Student: What does a binder do with a surface that is greasy in the middle but studded with both lysines and acids? A side chain that suits one patch could be stranded beside the next. The target is a hemerythrin-like iron-binding protein from Fusibacter, and the binder is a small helical protein.

Target sequence: MLAWKREFEFGIPVIDDQHRRLIEIGGNLFELVNDDTRDDYFDEIVAMLRELEAYTVNHFEEEEALFDAVDYMGSMAHKFEHKIFVKKLEDFMSDLDAVDSNQKETLLNLLNFIADWLVLHIVKTDREYVPLLFAARK
Starting binder sequence: QITKEEVEKAKEIFKKVLKKMAKFLDKVVDDPEFVKFMKKGIDRFSDLILIFLKNAYNKRDLESAFELLEEFVEFFINPILQYKKKKKRKKR

Folding the sequences together gives this model.
């Protein structure tokens, strides 16, 4: 289950708010897929995934601009991690008509990817730029 | 649809390629801190691409994973080339 944890917090309000929003959207998607109300939730999931994609792309653009401003040496690998996430979403969205036999299982596989990716990226990768941000503030 | 065997074969190919990249880095770069930094990037790509493959559900996902590997290899070369240019300038 995807929920905000104290270990995700960097102490940088703008970044923490963005990461909290990403985690919140992911958690809401899990809740919707598992909701006992079974009316037409697939279209709502797709709409939420489009919202997640747009928010994530904007968040990534802000992070990458920050990396460029401080000449962060890890920016290439970090940008590539962003590309992995975007590629998975693009593939899913391009194949919506081919999602035919088990929509719930297919959706849960995607949401598990999103959860694993977000947690790993925030905890291991994004945390590395935190000291650079504090140094640049001086 | 894809089989578990196809996914595991892809994982093994990815692990072999990334290991070869790390060994290549050791051979061509003599700065231990630069090597350590580049290997961290390989490790993170490895972690995330394996998550990508773990959750693969069709052949498009496998194709995308290999495309991402090819792109990563290309991006891996650029920092090495810049390192070699910087090293040549310092010798002057």
């Amino acid at each position: 289950m995807l929920a905000w944890k104290r270990e995700f917090e960097f102490g940088i309000p703008v970044i923490d708010d963005q990461h909290r929003r990403l985690i919140e959207i992911g958690g809401n998607l899990f809740e919707l897929v598992n909701d006992d109300t079974r009316d037409d939730y697939f279209d709502e999931i797709v709409a939420m995934l489009r919202e997640l994609e747009a928010y994530t792309v904007n968040h990534f653009e802000e992070e990458e601009a920050l990396f460029d401003a401080v000449d962060y040496m890890g920016s290439m690998a970090h940008k590539f991690e962003h590309k992995i996430f975007v590629k998975k979403l693009e593939d899913f969205m391009s194949d919506l008509d081919a999602v035919d036999s088990n929509q719930k299982e297919t959706l849960l596989n995607l949401l598990n990817f999103i959860a694993d990716w977000l947690v790993l990226h925030i905890v291991k990768t994004d945390r590395e730029y935190v000291p650079l941000l504090f140094a640049a503030r001086k | 649809q894809i089989t578990k065997e196809e996914v595991e074969k892809a994982k093994e190919i990815f692990k072999k390629v990334l290991k070869k990249m790390a060994k290549f880095l050791d051979k061509v770069v003599d700065d231990p801190e630069f090597v350590k930094f580049m290997k961290k990037g390989i490790d993170r790509f490895s972690d995330l691409i394996l998550i990508f493959l773990k959750n693969a559900y069709n052949k498009r996902d496998l194709e995308s994973a290999f495309e991402l590997l090819e792109e990563f290899v290309e991006f891996f070369i650029n920092p090495i080339l810049q390192y070699k240019k910087k090293k040549k300038r310092k010798k002057r």

Tutor: That is the puzzle. The greasy part includes the target's Phe80, Ile84, Phe113 and Trp117; around them lie Lys83, Lys87, Lys88 and Lys124, and the acids Glu81, Asp91, Asp116 and Glu128. The binder lays its second and third helices across them. The structures here are computer models, and every shift in binding is a prediction, not a measurement.

Student: The first design changes Arg44 to Ser, Asn55 to Tyr and Asp61 to Gln. On helix 2, Arg44 pairs with the target's Glu128 and touches Glu81 and Thr125, while Asn55 touches Phe113 and its backbone bonds to Lys88. On helix 3, Asp61 pairs with Lys88 but sits near acidic Asp91. Do these replacements strengthen or weaken the complex with the target?

Tutor: They strengthen it, by prediction, so all three carry forward. Tyr55 keeps the backbone bond and spreads over Asn109, Asn112, Phe113 and Asp116, with a hydrogen bond to Asp116. Gln61 hydrogen-bonds to Lys88 and rests on Asp91; Ser44 hydrogen-bonds to Glu81. Tyr55's larger aromatic surface and the removal of a negative charge near Asp91 probably help, though the three are not separated.

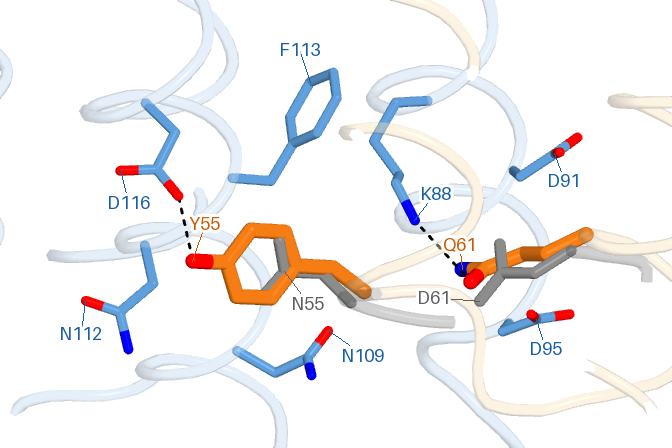
Asn55 to Tyr and Asp61 to Gln, with the old side chains in gray, the new ones in orange and target residues including Lys88, Asp91, Phe113 and Asp116 in blue. Each close-up shows one of several predicted models, with close polar atoms joined by dashes; the text counts only contacts that most of the models share.

Student: Next, on the best design so far, come Ser44 to Arg, Leu48 to Met and Leu69 to Val. Ser44 bonds to the target's Glu81; Leu48, on helix 2, lies against Glu81, Trp117 and Leu120; Leu69, on helix 3, has no steady contact. Does this hurt the binder's binding?

Tutor: No, predicted binding is essentially unchanged, and the earlier design stays. Arg44 pairs with Glu128, and Met48 keeps Leu48's neighbors and adds His121. Val69 still contacts nothing. Binder Asp47 loses its pairing with Lys124 while Lys40 gains one with Glu128, so the charge changes may roughly offset.

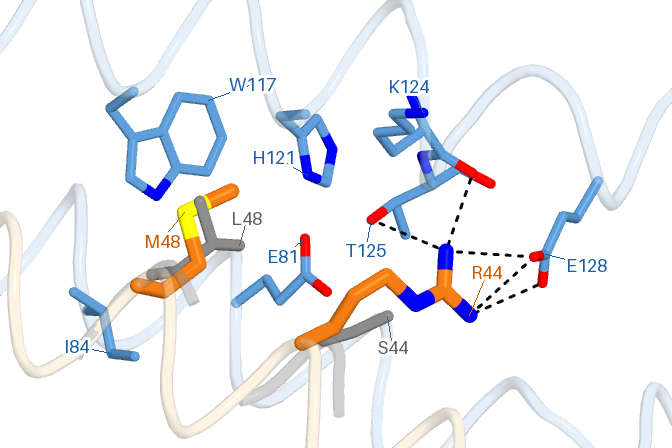
Ser44 to Arg and Leu48 to Met, near the target's Glu81, Trp117, His121 and Glu128.

Student: Leu48 to Met returns, now with Gly41 to Gln and Phe75 to Thr. Gly41, on helix 2, only grazes the target's Ala77. Phe75, on helix 3, lies against Met76, Ala77 and Phe80. What are these replacements likely to do to binding?

Tutor: Likely enhance it, so this becomes the best design so far, with all three carried forward. Gln41 covers Met76 and Ala77, and its side chain bonds to Ala77's backbone. Met48 again reaches His121, and Thr75 keeps Met76 and Phe80. Gln41 plausibly matters, since it offers both reach and polarity where glycine has no side chain, but no design here isolates it.

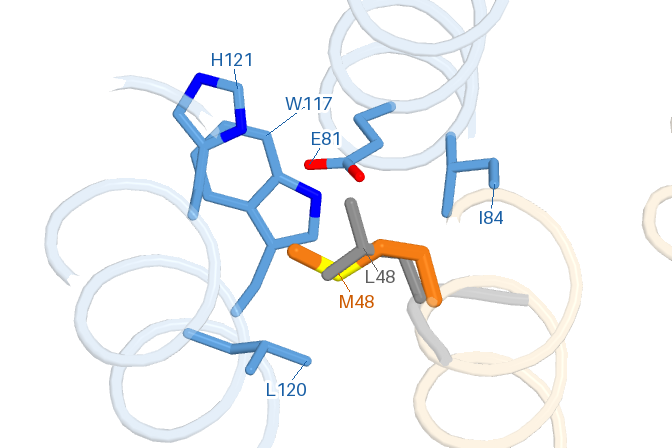
Leu48 to Met, beside the target's Glu81, Trp117, Leu120 and His121.

Student: Now Glu33 to Lys, Tyr57 to Thr and Gln82 to Ala. Glu33 on helix 2 and Gln82 on helix 3 have no steady contacts; Tyr57, in the loop between those helices, rests on the target's Thr106. Do they strengthen or weaken the complex?

Tutor: Neither, according to the prediction, so none is kept. Thr57 gives up Thr106 and only brushes Asn109, while Lys33 and Ala82 remain without contacts. Tyr57's single contact is probably peripheral.

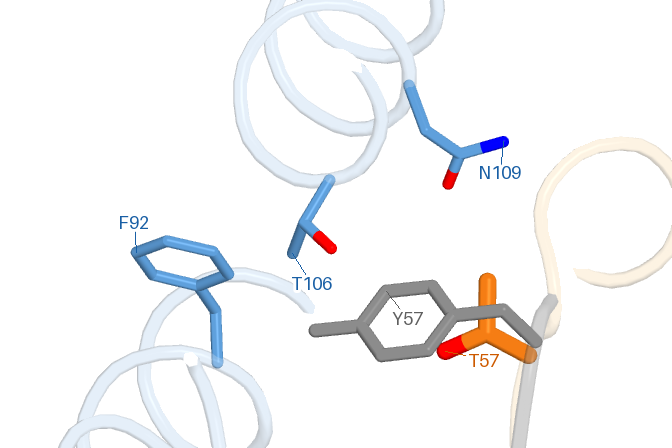
Tyr57 to Thr, near the target's Phe92, Thr106 and Asn109.

Student: The next design has Met48 to Asn, Phe52 to Ile and Arg60 to Leu. Met48 covers the target's Glu81, Trp117, Leu120 and His121. Phe52, also on helix 2, lies among Ile84, Lys87, Lys88 and Phe113, with a backbone bond to Lys88. Arg60, at the start of helix 3, pairs with Asp95 and touches Asp91 and Ser94. Does this hurt binding?

Tutor: Yes, it is predicted to hurt binding badly, and the set is dropped. Asn48 and Leu60 make no steady contact, and Ile52 only skims Ile84. A short polar side chain is a poor match for Trp117 and Leu120, and leucine cannot pair with an acid, but the damage can't be divided among the three.

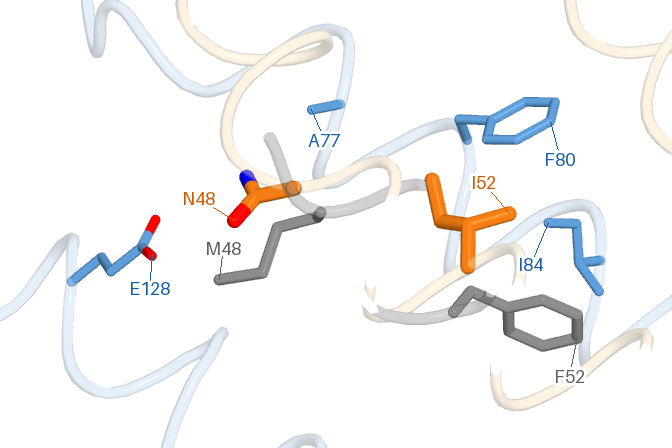
Met48 to Asn and Phe52 to Ile, with the old binder laid onto the new pose and the target's Ala77, Phe80, Ile84 and Glu128 drawn.

Student: What about gentler replacements: Phe52 to Tyr, Arg60 to His and Glu71 to Asp? Phe52 and Arg60 have the contacts just described. Glu71, on helix 3, pairs with the target's Lys83 and touches Phe80. What is this likely to do to binding?

Tutor: Likely nothing, so the best design so far stands. Tyr52 keeps Ile84, Lys88, Phe113 and the backbone bond, and adds a hydrogen bond to Asp91. His60 bonds to Asp91 and Asp95, and Asp71 still pairs with Lys83. Each replacement preserves much of the old chemistry, which may be why little changes.

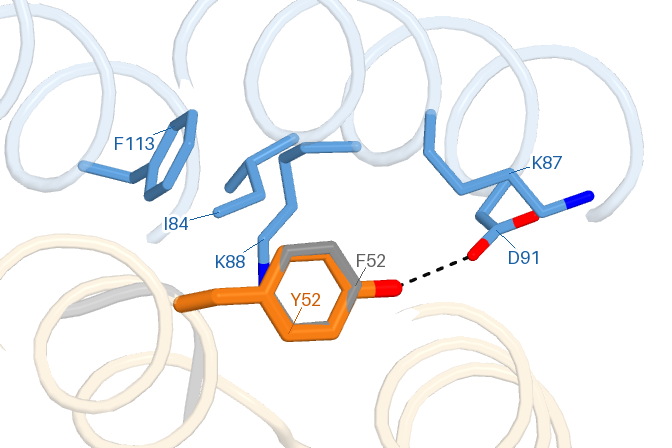
Phe52 to Tyr, among the target's Ile84, Lys88, Asp91 and Phe113.

Student: Then Gln41 to Met, Phe52 to Leu and Phe72 to Leu. Gln41 bonds to Ala77's backbone and covers the target's Met76 and Ala77; Phe52 sits in its Ile84, Lys88 and Phe113 surroundings; Phe72, on helix 3, lies on Phe80. Does that strengthen or weaken the complex?

Tutor: It weakens it greatly in the prediction, and nothing is kept. Met41 touches only Ala77, without the hydrogen bond. Leu52 still meets Ile84, Lys88 and Phe113 but loses Lys87 and the backbone bond, while Leu72 still rests on Phe80. Two aromatic rings and a polar contact disappear together, so the likely cause is shared or unresolved.

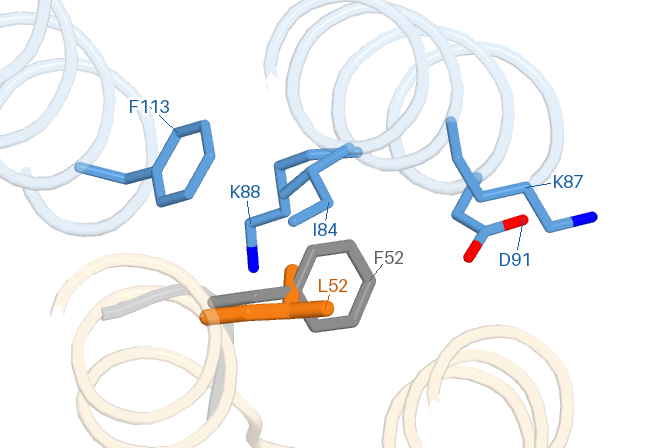
Phe52 to Leu, with the target's Ile84, Lys87, Lys88 and Phe113.

Student: Suppose rings are added instead: Gln61 to Trp and Leu68 to Phe, with Phe76 to Val. Gln61 bonds to the target's Lys88 and rests on Asp91. Leu68, on helix 3, covers Lys83, Ile84 and Lys87. Phe76, on the same helix, just grazes Met76. Does this hurt binding?

Tutor: Yes, the predicted loss is large, so the set is discarded. Trp61 touches only Lys88. Phe68 trades Lys83 for Phe80, and Val76 actually gains Met76, Ala77 and Phe80. The backbone bonds from Phe52 and Tyr55 to Lys88 also vanish. Bulky Trp61 may disturb that area, though Phe68 changes too.

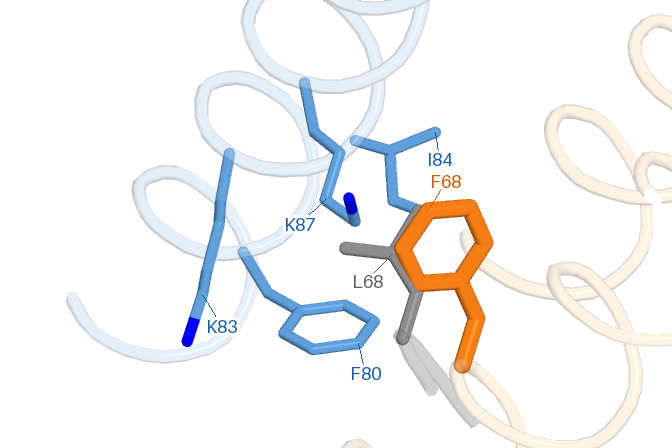
Leu68 to Phe, beside the target's Phe80, Lys83, Ile84 and Lys87.

Student: Next are Ser44 to Leu, Arg60 to Leu and Gln61 to Arg. Ser44 bonds to the target's Glu81, Arg60 pairs with Asp95, and Gln61 bonds to Lys88 while touching Asp91. What is that likely to do?

Tutor: Likely diminish binding severely, leaving the best design so far in place. The model finds no dependable placement for this binder, so its new contacts cannot be read. Arg61 would bring positive charge toward Lys88, and Leu60 cannot pair with Asp95; both are plausible problems, neither isolated.

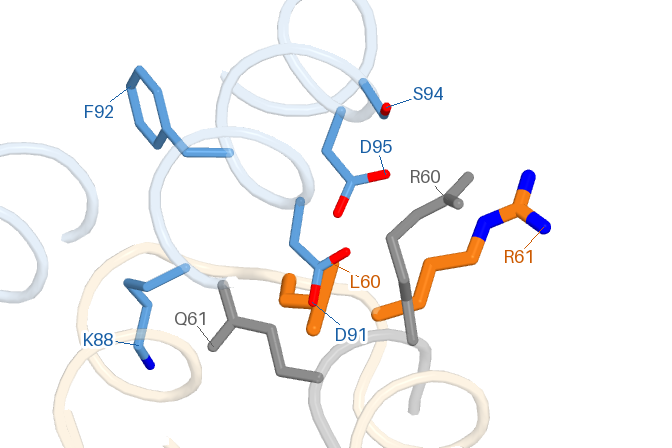
Arg60 to Leu and Gln61 to Arg, with the variant laid onto the earlier design's pose near the target's Lys88, Asp91 and Asp95.

Student: On helix 2, consider Gln41 to Glu, Ser44 to Phe and Phe45 to Pro. Gln41 covers the target's Met76 and Ala77 and bonds to Ala77's backbone, Ser44 bonds to Glu81, and Phe45 touches Phe80 and Ile84. Do these replacements strengthen or weaken the complex?

Tutor: Neither, as predicted, and they are not carried forward. Glu41 touches Gly74 and Ala77, Phe44 covers Lys124, Thr125 and Glu128, and Pro45 meets Ala77 and Glu81. Phe44's new surface may compensate for lost contacts. Proline usually disfavors the middle of a helix, and the contacts don't explain why it costs so little here.

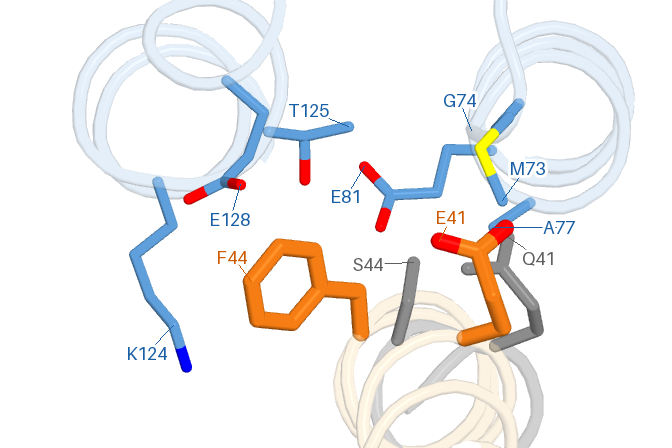
Ser44 to Phe and Gln41 to Glu, near the target's Gly74, Ala77, Lys124 and Glu128.

Student: Glu41 appears again, with Phe37 to Leu and Leu68 to Gly. Phe37, early on helix 2, covers the target's Met73 and Gly74. Leu68 covers Lys83, Ile84 and Lys87. Does this hurt binding?

Tutor: Yes, it is predicted to hurt binding a great deal, so the set goes no further. Glu41 keeps Met76 and the bond to Ala77's backbone, and gains Gly74. Leu37 has no steady contact, and Gly68 only grazes Phe80. Losing Leu68's greasy side chain is a reasonable suspect, but Leu37 may contribute.

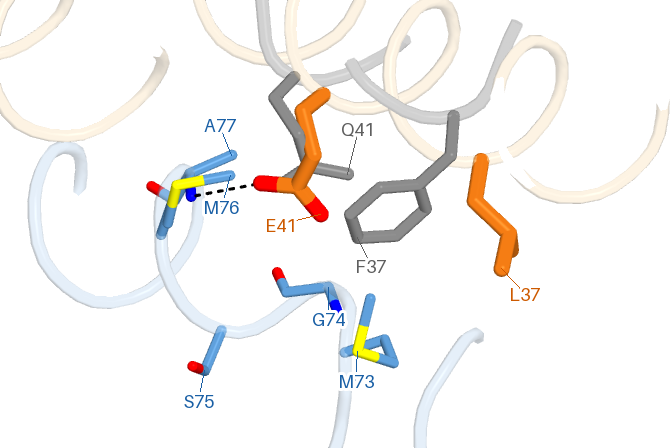
Gln41 to Glu and Phe37 to Leu, around the target's Met73, Gly74, Met76 and Ala77.

Student: How about Phe37 to Asn, Ser44 to Arg and Phe52 to Lys? Phe37 covers the target's Met73 and Gly74, Ser44 bonds to Glu81, and Phe52 holds its place by Ile84, Lys87, Lys88 and Phe113. What is this likely to do to binding?

Tutor: Likely diminish it, plainly though not drastically, so the best design so far is unchanged. Asn37 brushes Met73, Arg44 pairs with Glu128 and bonds to Tyr72, and Lys52 pairs with Asp91 but keeps only Ile84 of Phe52's old contacts. A charged chain probably replaces an aromatic ring poorly there, even with a new partner.

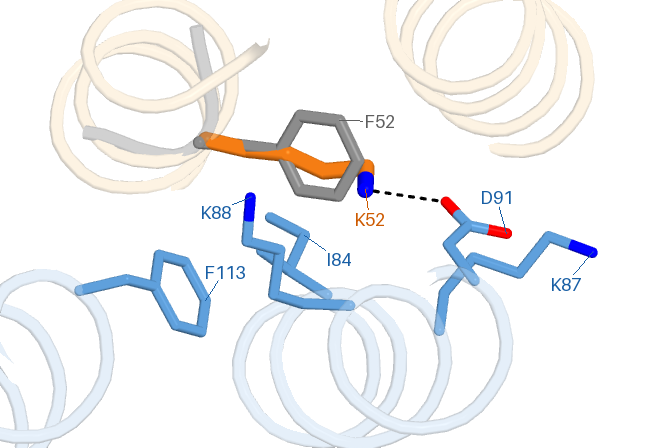
Phe52 to Lys, with the target's Ile84, Lys88, Asp91 and Phe113.

Student: Asn37 comes back with Lys27 to Asp and Gln61 to Glu. Lys27, on helix 1, has no steady contact; Phe37 covers the target's Met73 and Gly74; Gln61 bonds to Lys88 and touches Asp91. Does the complex get stronger or weaker?

Tutor: Neither, in the prediction, so the replacements are left out. Asn37 keeps Met73, while Gln41 picks up Gly74 and backbone bonds to Met73 and Met76. Glu61 pairs with Lys88 but also lies against Asp91. That attraction may offset the nearby like charge.

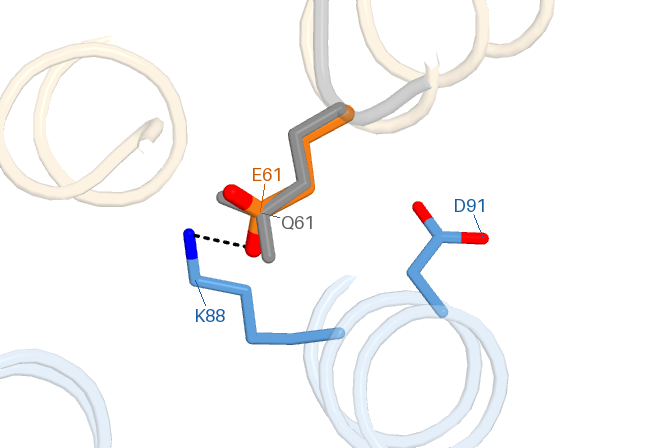
Gln61 to Glu, between the target's Lys88 and Asp91.

Student: Now Phe37 to Ser, Ile51 to Leu and Val73 to Arg. Phe37 covers the target's Met73 and Gly74. Ile51, on helix 2, lies on Phe113 and Asp116, and Val73, on helix 3, has no steady contact. Does it hurt binding?

Tutor: No, binding is predicted to stay essentially the same, and the best design so far remains. Ser37 barely reaches Met73, but Gln41 again covers Gly74. Leu51 keeps both old contacts and adds Trp117; Arg73 contacts nothing steadily. Leucine and isoleucine are similarly greasy, which fits the small effect.

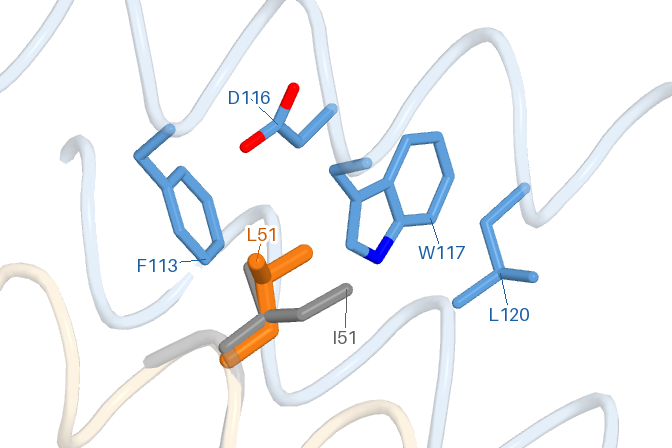
Ile51 to Leu, beside the target's Phe113, Asp116 and Trp117.

Student: A harsher set is Ile51 to Glu, Tyr55 to Ala and Leu68 to Ala. Ile51 touches the target's Phe113 and Asp116. Tyr55 covers Asn109, Asn112, Phe113 and Asp116, with bonds to Asp116 and Lys88. Leu68 covers Lys83, Ile84 and Lys87. What is the likely effect?

Tutor: Likely a large loss of binding, so none is retained. Glu51 faces Asp116 with the same charge. Ala55 keeps its backbone bond to Lys88 but touches only Phe113, and Ala68 just skims Phe80 and Ile84. Repulsion and lost surface both plausibly contribute, in unknown shares.

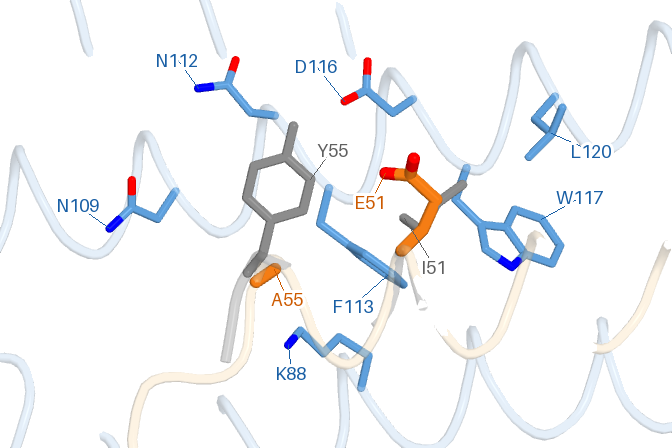
Tyr55 to Ala and Ile51 to Glu, near the target's Lys88, Asn109, Phe113 and Asp116.

Student: Then Ala56 to Asp, Glu71 to Asp and Phe72 to Leu. Ala56, in the loop, grazes the target's Lys88; Glu71 pairs with Lys83 and touches Phe80; Phe72 lies on Phe80. Stronger or weaker?

Tutor: Much weaker, by prediction, and the set is rejected. Asp56 bonds to Asn109, Leu72 stays on Phe80, and Asp71 touches Phe80 but no longer pairs with Lys83. Asp71 sits in an earlier design with little change, where that pairing survives, so its loss here may matter; Asp56 and Leu72 remain suspects too.

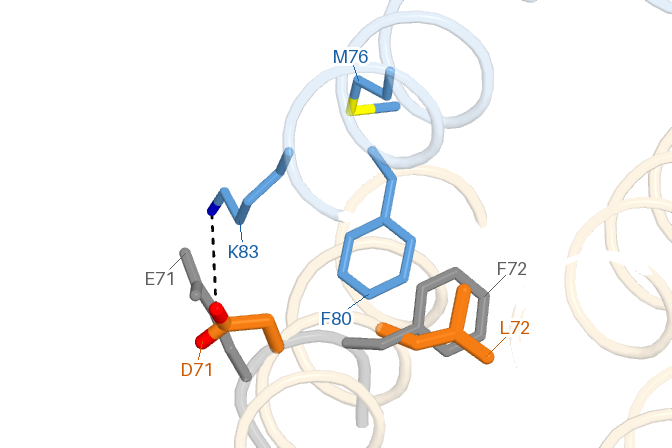
Glu71 to Asp and Phe72 to Leu, around the target's Met76, Phe80 and Lys83.

Student: Next, Phe37 to Asn, Asp47 to His and Asn58 to Phe. Phe37 covers the target's Met73 and Gly74; Asp47, on helix 2, pairs with Lys124; Asn58, in the loop, bonds to Asp95. Does that hurt binding?

Tutor: No, the prediction shows essentially no change, so the best design so far holds. Asn37 keeps Met73, and His47 only brushes Leu120 and Lys124. Phe58 covers Asp95, Ala98, Val99 and Thr106. That new greasy contact may make up for the lost polar ones.

Student: And Asp47 to Leu, Gln61 to Lys and Glu71 to Trp? Asp47 pairs with the target's Lys124, Gln61 bonds to Lys88 and touches Asp91, and Glu71 pairs with Lys83 and touches Phe80. What is this likely to do?

Tutor: Likely diminish binding sharply, so nothing carries forward. Leu47 rests on Leu120 and Lys124, Lys61 pairs with Asp95, and Trp71 covers Lys79, Phe80 and Lys83. Trp71 gains surface but cannot pair with Lys83, and Lys61 adds positive charge near Lys88. Either could be costly; the set doesn't say which.

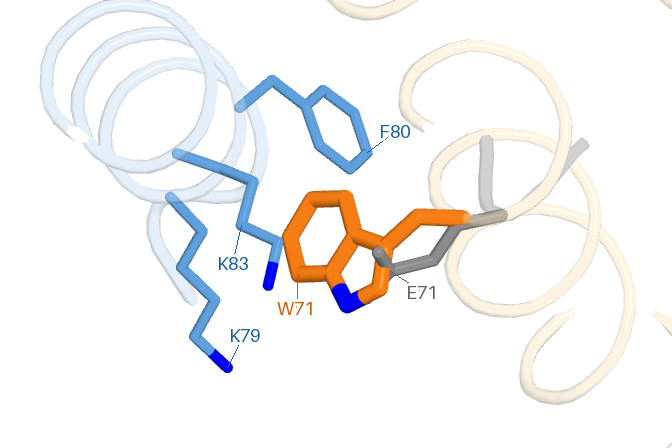
Glu71 to Trp, beside the target's Lys79, Phe80 and Lys83.

Student: One more: Phe52 to Leu, Ser64 to Gly and Phe72 to Tyr. Phe52 sits by the target's Ile84, Lys87, Lys88 and Phe113; Ser64, on helix 3, bonds to Asp91 and touches Lys87; Phe72 lies on Phe80. Does this strengthen or weaken the complex?

Tutor: It weakens it, plainly, in the prediction, so it isn't adopted. Leu52 keeps Ile84 and Lys88 but loses Phe113 and its backbone bond. Gly64 barely meets Lys87, and Tyr72 holds Phe80 and adds Met76. The lost ring at 52 and the lost hydrogen bond at 64 are both plausible causes.

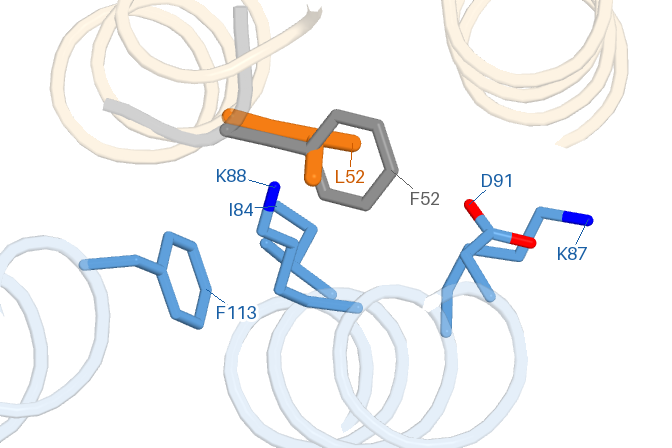
Phe52 to Leu, among the target's Ile84, Lys87, Lys88 and Phe113.

Student: So which design finishes best?

Tutor: The one with Gln41, Ser44, Met48, Tyr55, Gln61 and Thr75, predicted to bind better than the start.

Final binder sequence: QITKEEVEKAKEIFKKVLKKMAKFLDKVVDDPEFVKFMKKQIDSFSDMILIFLKYAYNKRQLESAFELLEEFVETFINPILQYKKKKKRKKR

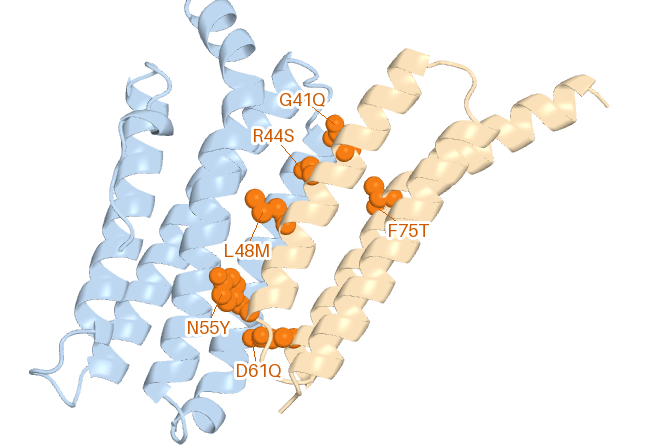
The whole final complex, with the target in pale blue, the binder in pale orange and the side chains that differ from the start as orange spheres.

Student: What does this target want from a binder?

Tutor: The predictions favor a greasy core on helix 2. Position 48 suits leucine or methionine against Trp117 and Leu120, and 51 suits isoleucine or leucine. Position 52 favors an aromatic ring by Ile84 and Lys88: tyrosine is tolerated, while every set with isoleucine, leucine or lysine there loses. Tyrosine at 55 looks useful beside Phe113 and Asp116. On helix 3, leucine at 68 is the safest choice, since the sets with phenylalanine, glycine or alanine all fail, though always in company.

Around that core, polarity needs matching. Position 60 favors arginine or histidine near Asp91 and Asp95, and 61 favors glutamine or glutamate near Lys88. At 71, an acid that keeps its pairing with Lys83 looks best. Glutamine at 41 suits the Met76 and Ala77 edge, and glutamate can be tolerated. Positions 37, 44, 57 and 58 seem more forgiving, though not of every replacement.

What to avoid, then, is a small or polar side chain in the greasy core, an acid facing Asp116, extra positive charge beside Lys88, or a greasy chain where Asp95 or Lys83 offers a charge to pair with. Most of these replacements are predicted in groups, so they are leads to separate one at a time, not settled rules.